Engineer: How does a helical minibinder cover a site where hydrophobic side chains lie among charged groups and exposed backbone? The target is a DUF4280 domain-containing protein from Bacillales.

Target sequence: MAQVVENLETESTEQEQFSYVVHGAIISCEHGSHLNYLNLPQDHGVYIKGKAVMNVGDRNPENIPTFGVCLQLKKPCTPVCSIDWLEGMENVNVEGKQALLNRCHTQCSAGGGKIDIVHDGQEELEIPIQGF

Starting binder: SEKKFIERFLRQAAEIFFRRRLEEEKFLERILPSLRKKGLLPKMSEEEAKKLFKKYVEEFKKENN

Computed backbone of the complex, before any changes:
Amino acid sequence: MAQVVENLETESTEQEQFSYVVHGAIISCEHGSHLNYLNLPQDHGVYIKGKAVMNVGDRNPENIPTFGVCLQLKKPCTPVCSIDWLEGMENVNVEGKQALLNRCHTQCSAGGGKIDIVHDGQEELEIPIQGF
Amino acid sequence: SEKKFIERFLRQAAEIFFRRRLEEEKFLERILPSLRKKGLLPKMSEEEAKKLFKKYVEEFKKENN
């Protein structure tokens, strides 16, 4: 199950803060009409407060859904990401790839839009985030 | 057209913000660069975008009591 828990959570207090991205993060494409959520239908077995931690390999269609309409192509958005997320956490792997951070970005090769993470998906302490 | 796009984007962003109970300053800092790229030309300034975002948040609050 979750093996590396507390260290992942303490990284968020730095200047130039970076946080680990979990299932349910909010993503944006610079040419997209809408924000969307980062999906993780099969988790990697690492958790922060009950939420599954993502890795830089989570850039496939099951992870990155449509951003609505592509302003560049002027047609429905179908993201095509051929590269892993860039700038993952050095020295921290989740299921064989670097842990995904809120600083990470990738690019859609269809419309050329940069895709980045606008919210890491972690809940505030006020609301329970345990999966039970 | 581009202004309508920005308005639609901000309305959806405000809905996500409200439903997820996000922190406003942090959330805006992450989405405003995207707005600058999409249409910060004479059509809508950063201050106008923030005001419109807050207006939509208030509308969602009223709709959900």

Analyst: It must bury nonpolar surface while giving polar groups partners in place of water. None of these binders has been made or assayed, so all structures and outcomes are computed. Initially, the binder's first helix lies across target L35 and its neighbours, while the second reaches target V118 and the backbone of C29, E30 and G32.

Engineer: Do I to M at position 16 and R to V at position 20 make the association less stable?

Analyst: Yes, it is predicted to be far less stable. In the first helix, I16 rests against target I26, L35 and Y37, and R20 hydrogen-bonds to the backbone of target G24. The variant has no reliable placement, and either substitution could be responsible. The starting design remains the current lead.

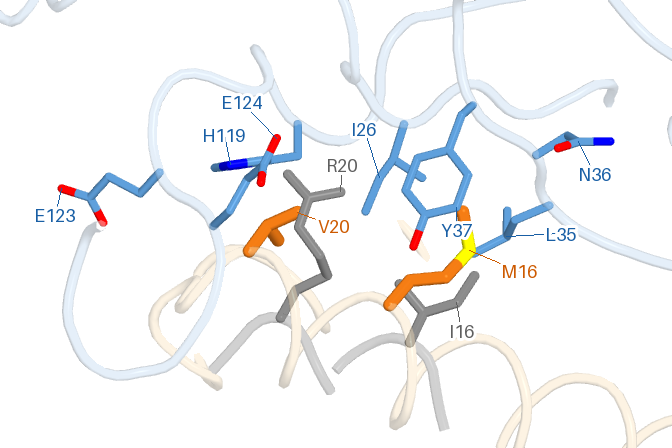
I to M at position 16 and R to V at position 20 near target I26, L35 and Y37, with old side chains gray, new ones orange and target residues blue. In every panel, a dashed line is a polar contact in that particular model; some don't hold up in repeat predictions, and the text doesn't count them.

Engineer: Summarise the binding consequence of Q to V at position 12 with R to Q at position 20.

Analyst: Greatly reduced predicted binding, with no dependable pose, so both are dropped. Binder Q12 lies against target H34 and L35 and hydrogen-bonds to the L35 backbone. Valine's side chain cannot make that bond, and glutamine at 20 may fall short of target G24.

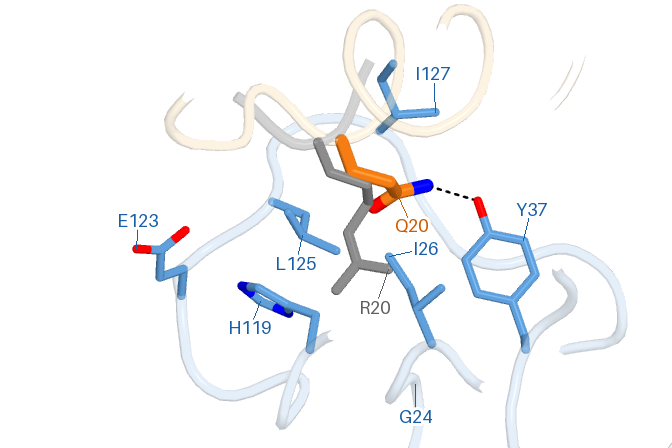
R to Q at position 20 near target G24, I26 and Y37.

Engineer: With I to W at position 16, R to H at position 20 and R to Y at position 21, does the binder hold on more tightly?

Analyst: Seemingly not; its modelled grip loosens sharply, and none is kept. Tryptophan may crowd the patch that I16 covers, and histidine lacks arginine's reach. Binder loop residue R21 originally just grazes target I127. The new contacts are too uncertain to describe.

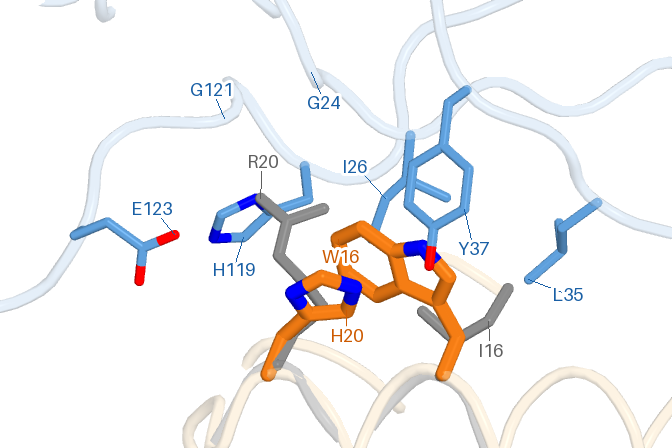
R to H at position 20 and I to W at position 16, overlaid on the earlier pose near target G24, L35 and Y37.

Engineer: Do R to Q at position 20 and I to N at position 31 destabilise the association?

Analyst: Yes, severely in the prediction, which finds no settled arrangement. Second-helix I31 only brushes target V118, but asparagine could weaken the helix or its packing. Every round so far removes R20, suggesting that it matters, though it never changes alone. The current lead stands.

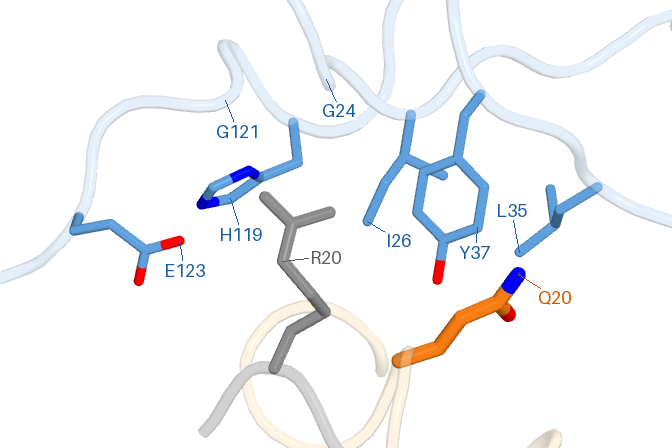
R to Q at position 20, overlaid on the earlier pose near target G24 and Y37.

Engineer: What is the binding consequence of F to R at position 5 with F to M at position 9?

Analyst: Much weaker predicted binding, without a clear pose, so neither stays. In the first helix, F5 contacts target G32, S33 and L71, and F9 covers target L35. Adding charge beside those leucines or losing the ring over L35 could each be costly.

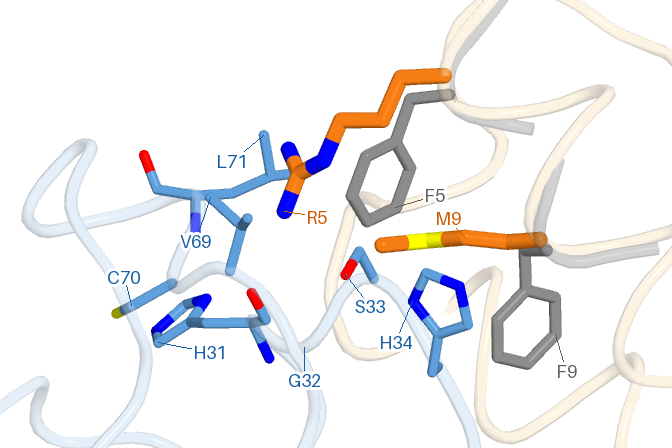
F to R at position 5 and F to M at position 9, overlaid on the earlier pose near target G32, S33 and L71.

Engineer: Do Q to R at position 12, A to K at position 13 and R to M at position 30 tighten the hold?

Analyst: Seemingly not; the computed hold is far looser, and all are discarded. No trustworthy pose emerges. Long cations may fit poorly where Q12 bonds to target L35 and A13 skims it. Methionine also cannot reproduce binder R30's side-chain hydrogen bonding, which in the current lead appears to engage the target I117 backbone.

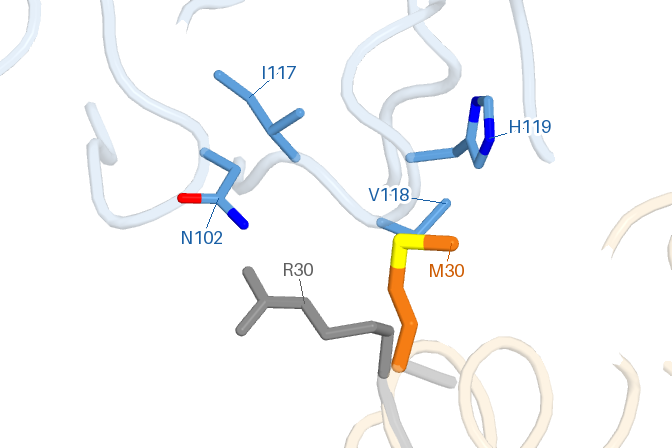
R to M at position 30, overlaid on the earlier pose near target I117 and V118.

Engineer: Do E to N at position 23 and S to Q at position 34 make the association less stable?

Analyst: No, it is predicted to become more stable, and this becomes the current lead. Second-helix S34 scarcely reaches target S28, whereas the longer glutamine hydrogen-bonds to target S28 and D116 and lies against V118. Loop position 23 goes from no lasting contact to grazing target E124.

Elsewhere, binder I31 settles onto target L35, and binder K37 forms a salt bridge with target D116, although it also nears the like-charged target K114. Q34 is the likelier contributor, but it is not isolated.

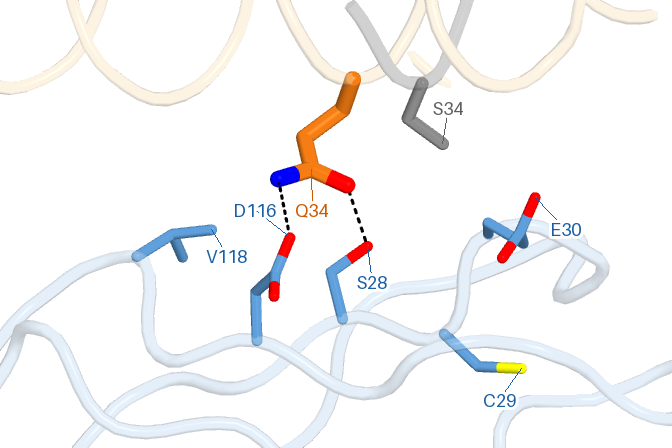
S to Q at position 34 near target S28, D116 and V118.

Engineer: Summarise the effect of R to T at position 8 with Q to N at position 12.

Analyst: Enhanced predicted binding, and both carry forward. R8 has no persistent contact, while T8 lightly touches target S33 and H34. The shorter amide of N12 keeps the contact with target H34 and the bond to the L35 backbone, but no longer packs against L35.

Binder F5 gains packing against target G32, while I31 eases off target L35 and V118, and Q34 loses its bond to target D116. These mixed changes do not readily explain the gain.

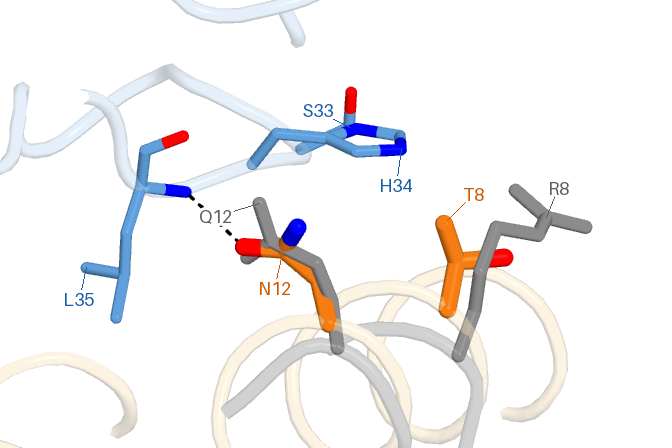
Q to N at position 12 and R to T at position 8 near target S33, H34 and L35.

Engineer: With N to M at position 12 and I to Q at position 31, does it hold more tightly?

Analyst: Seemingly not; the predicted grip weakens greatly and the pose becomes uncertain, so neither is kept. Methionine lacks the amide that bonds to the target L35 backbone. I31 has only glancing contact with target L35 and V118, but a polar replacement might disturb the binder's own packing.

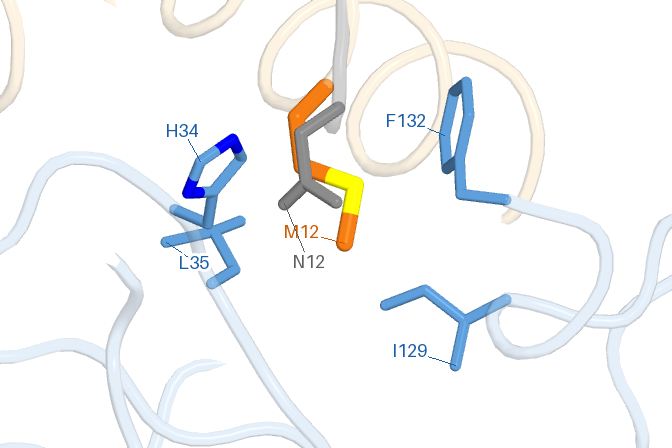
N to M at position 12 near target H34 and L35.

Engineer: Is the association less stable with E to D at position 2, R to K at position 30 and E to A at position 47?

Analyst: No, it is modelled as more stable, and all three join the current lead. K30 keeps arginine's packing against target V118 but gives up the bond to the I117 backbone, while binder Q34 regains its bond to target D116. Positions 2 and 47, in the first and third helices, stay off the target before and after. The restored bond may help, but no single substitution can take the credit.

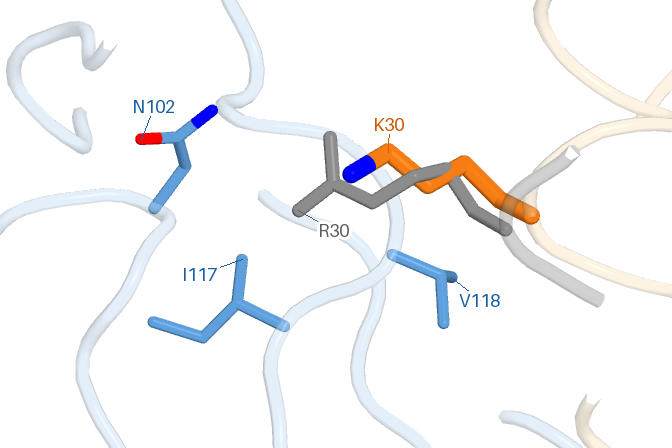
R to K at position 30 near target I117 and V118.

Engineer: What do K to R at position 26 and K to A at position 54 mean for binding?

Analyst: Essentially unaltered predicted binding, so neither is adopted. Second-helix position 26 goes from no regular contact to brushing target E124 and L125, probably too lightly to matter. Third-helix position 54 engages the target in neither form.

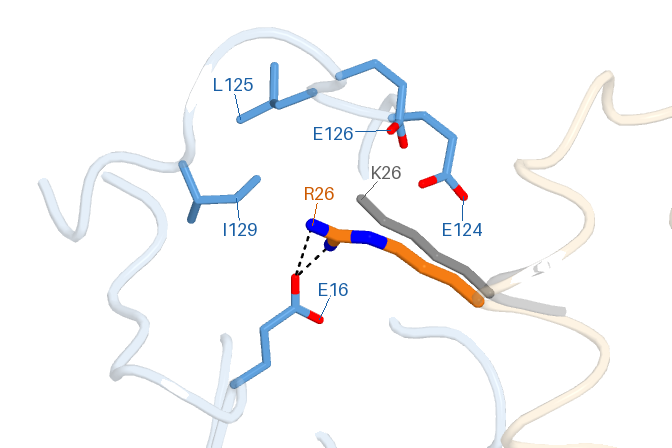
K to R at position 26 near target E124 and L125.

Engineer: Does F to A at position 5 with K to R at position 26 give a tighter hold?

Analyst: Seemingly not; the expected grip stays similar, and the current lead stands. Alanine loses the ring's contacts with target G32, S33 and L71, while R26 gains a salt bridge to target E124. These may cancel, or both may matter little.

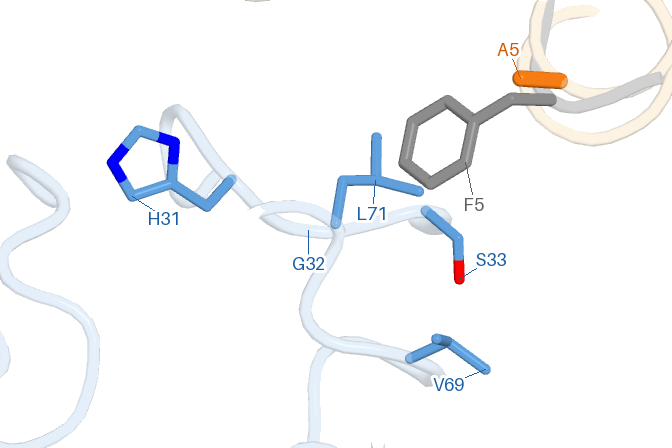
F to A at position 5 near target G32, S33 and L71.

Engineer: Do F to A at position 5 and T to V at position 8 destabilise the association?

Analyst: No, computed stability is about the same, and neither carries forward. Valine skims target S33 and H34 just as threonine does. The F5 contacts vanish again, now without a new salt bridge, so that ring looks dispensable. The earlier loss with positions 5 and 9 may therefore reflect the added arginine or the replacement of F9.

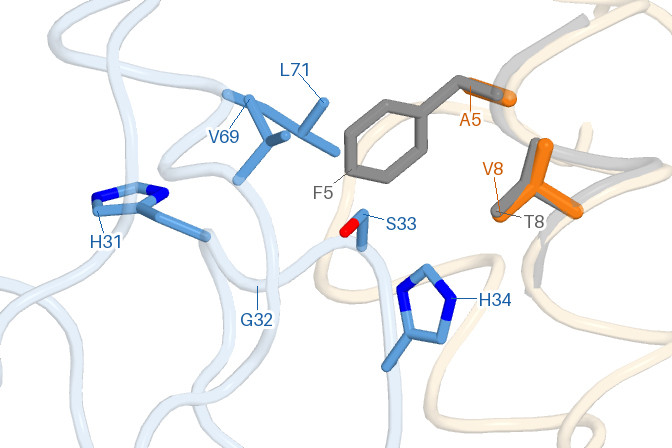
F to A at position 5 and T to V at position 8 near target S33, H34 and L71.

Engineer: Summarise the consequence of I to A at position 6, K to R at position 26 and K to R at position 50.

Analyst: Greatly reduced predicted binding, so all are dropped. R26 again pairs with target E124, and positions 6 and 50 have no sustained target contact before or after, so the interface does not explain it. Since R26 is tolerated in other rounds, suspicion falls on its companions. Trimming I6 might loosen the packing between the binder's helices.

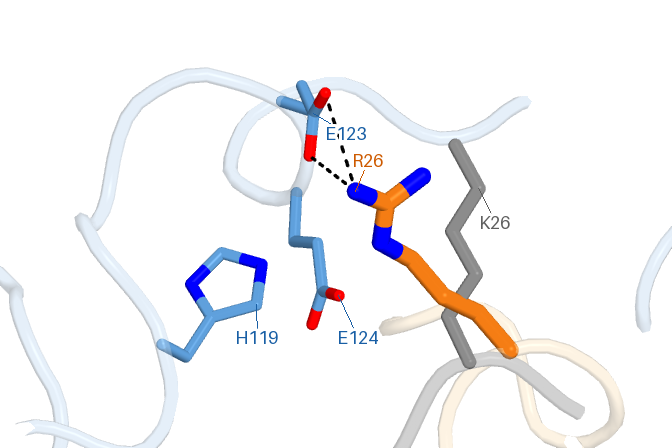
K to R at position 26 near target H119, E123 and E124.

Engineer: Do K to E at position 4, L to I at position 32 and K to M at position 55 tighten the grip?

Analyst: Seemingly not; the modelled grip is similar, and none is kept. These positions, one in each helix, stay clear of the target with either side chain. Binder R21 picks up contact with target F132, without evident benefit.

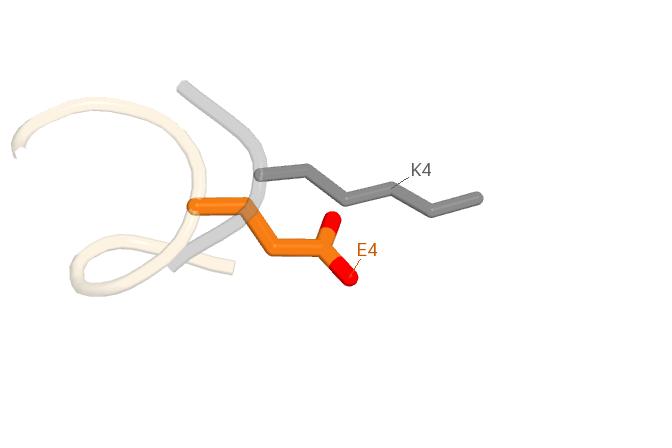
K to E at position 4, with no target residue near enough to draw.

Engineer: Is the association less stable with T to V at position 8, K to A at position 54 and N to Q at position 65?

Analyst: No, predicted stability is about the same, leaving the current lead in place. Position 8 still only grazes target S33 and H34, so its hydroxyl seems unimportant. Position 54 and the terminal position 65 remain outside the interface.

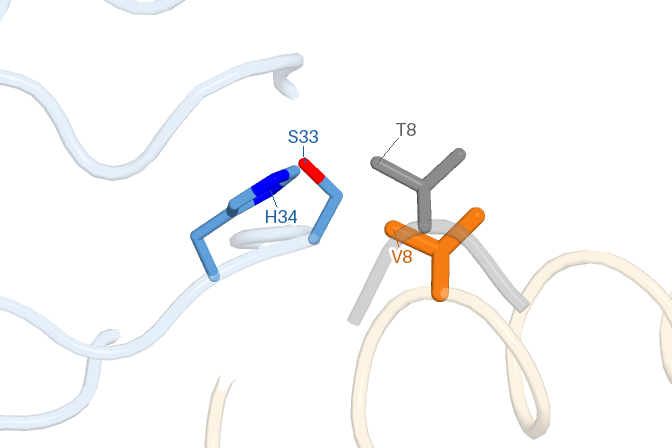
T to V at position 8 near target S33 and H34.

Engineer: Which design comes out best overall?

Analyst: The one carrying D2, T8, N12, N23, K30, Q34 and A47. It is predicted to bind far better than the start, with a confidently modelled interface.

Its sequence: SDKKFIETFLRNAAEIFFRRRLNEEKFLEKILPQLRKKGLLPKMSEAEAKKLFKKYVEEFKKENN

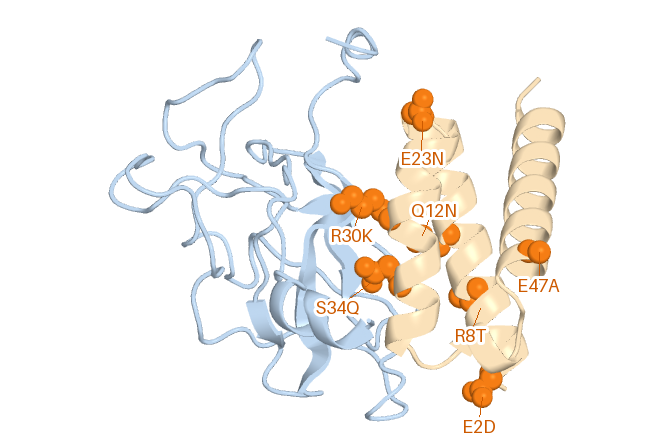
The whole final complex, with the target pale blue, the binder pale orange and side chains that differ from the start as orange spheres.

Engineer: What does this target want from a binder?

Analyst: The predictions favor hydrophobic cover around target L35, supplied in the final model by binder F9, I16 and I31, with I16 also reaching target I26 and Y37. Binder L22 rests on target H119.

Around that patch, they favor hydrogen-bond donors that meet the target's backbone: a small amide at binder position 12 for target L35, arginine at 20 for target G24, and lysine at 38, which is never varied, for target C29, E30 and G32. Along the second helix, the favored design has glutamine at 34 bridging target S28 and D116, lysine at 37 pairing with D116, and lysine at 30 lying on target V118.

Binder position 5 tolerates alanine and position 8 valine, while an extra salt bridge from position 26 brings no clear gain. The predictions disfavor variants that replace R20 or I16, remove the amide at 12, make 31 polar, combine arginine at 5 with methionine at 9, or shrink I6. Each of those warnings comes from substitutions made together, so the blame on any one position remains an inference.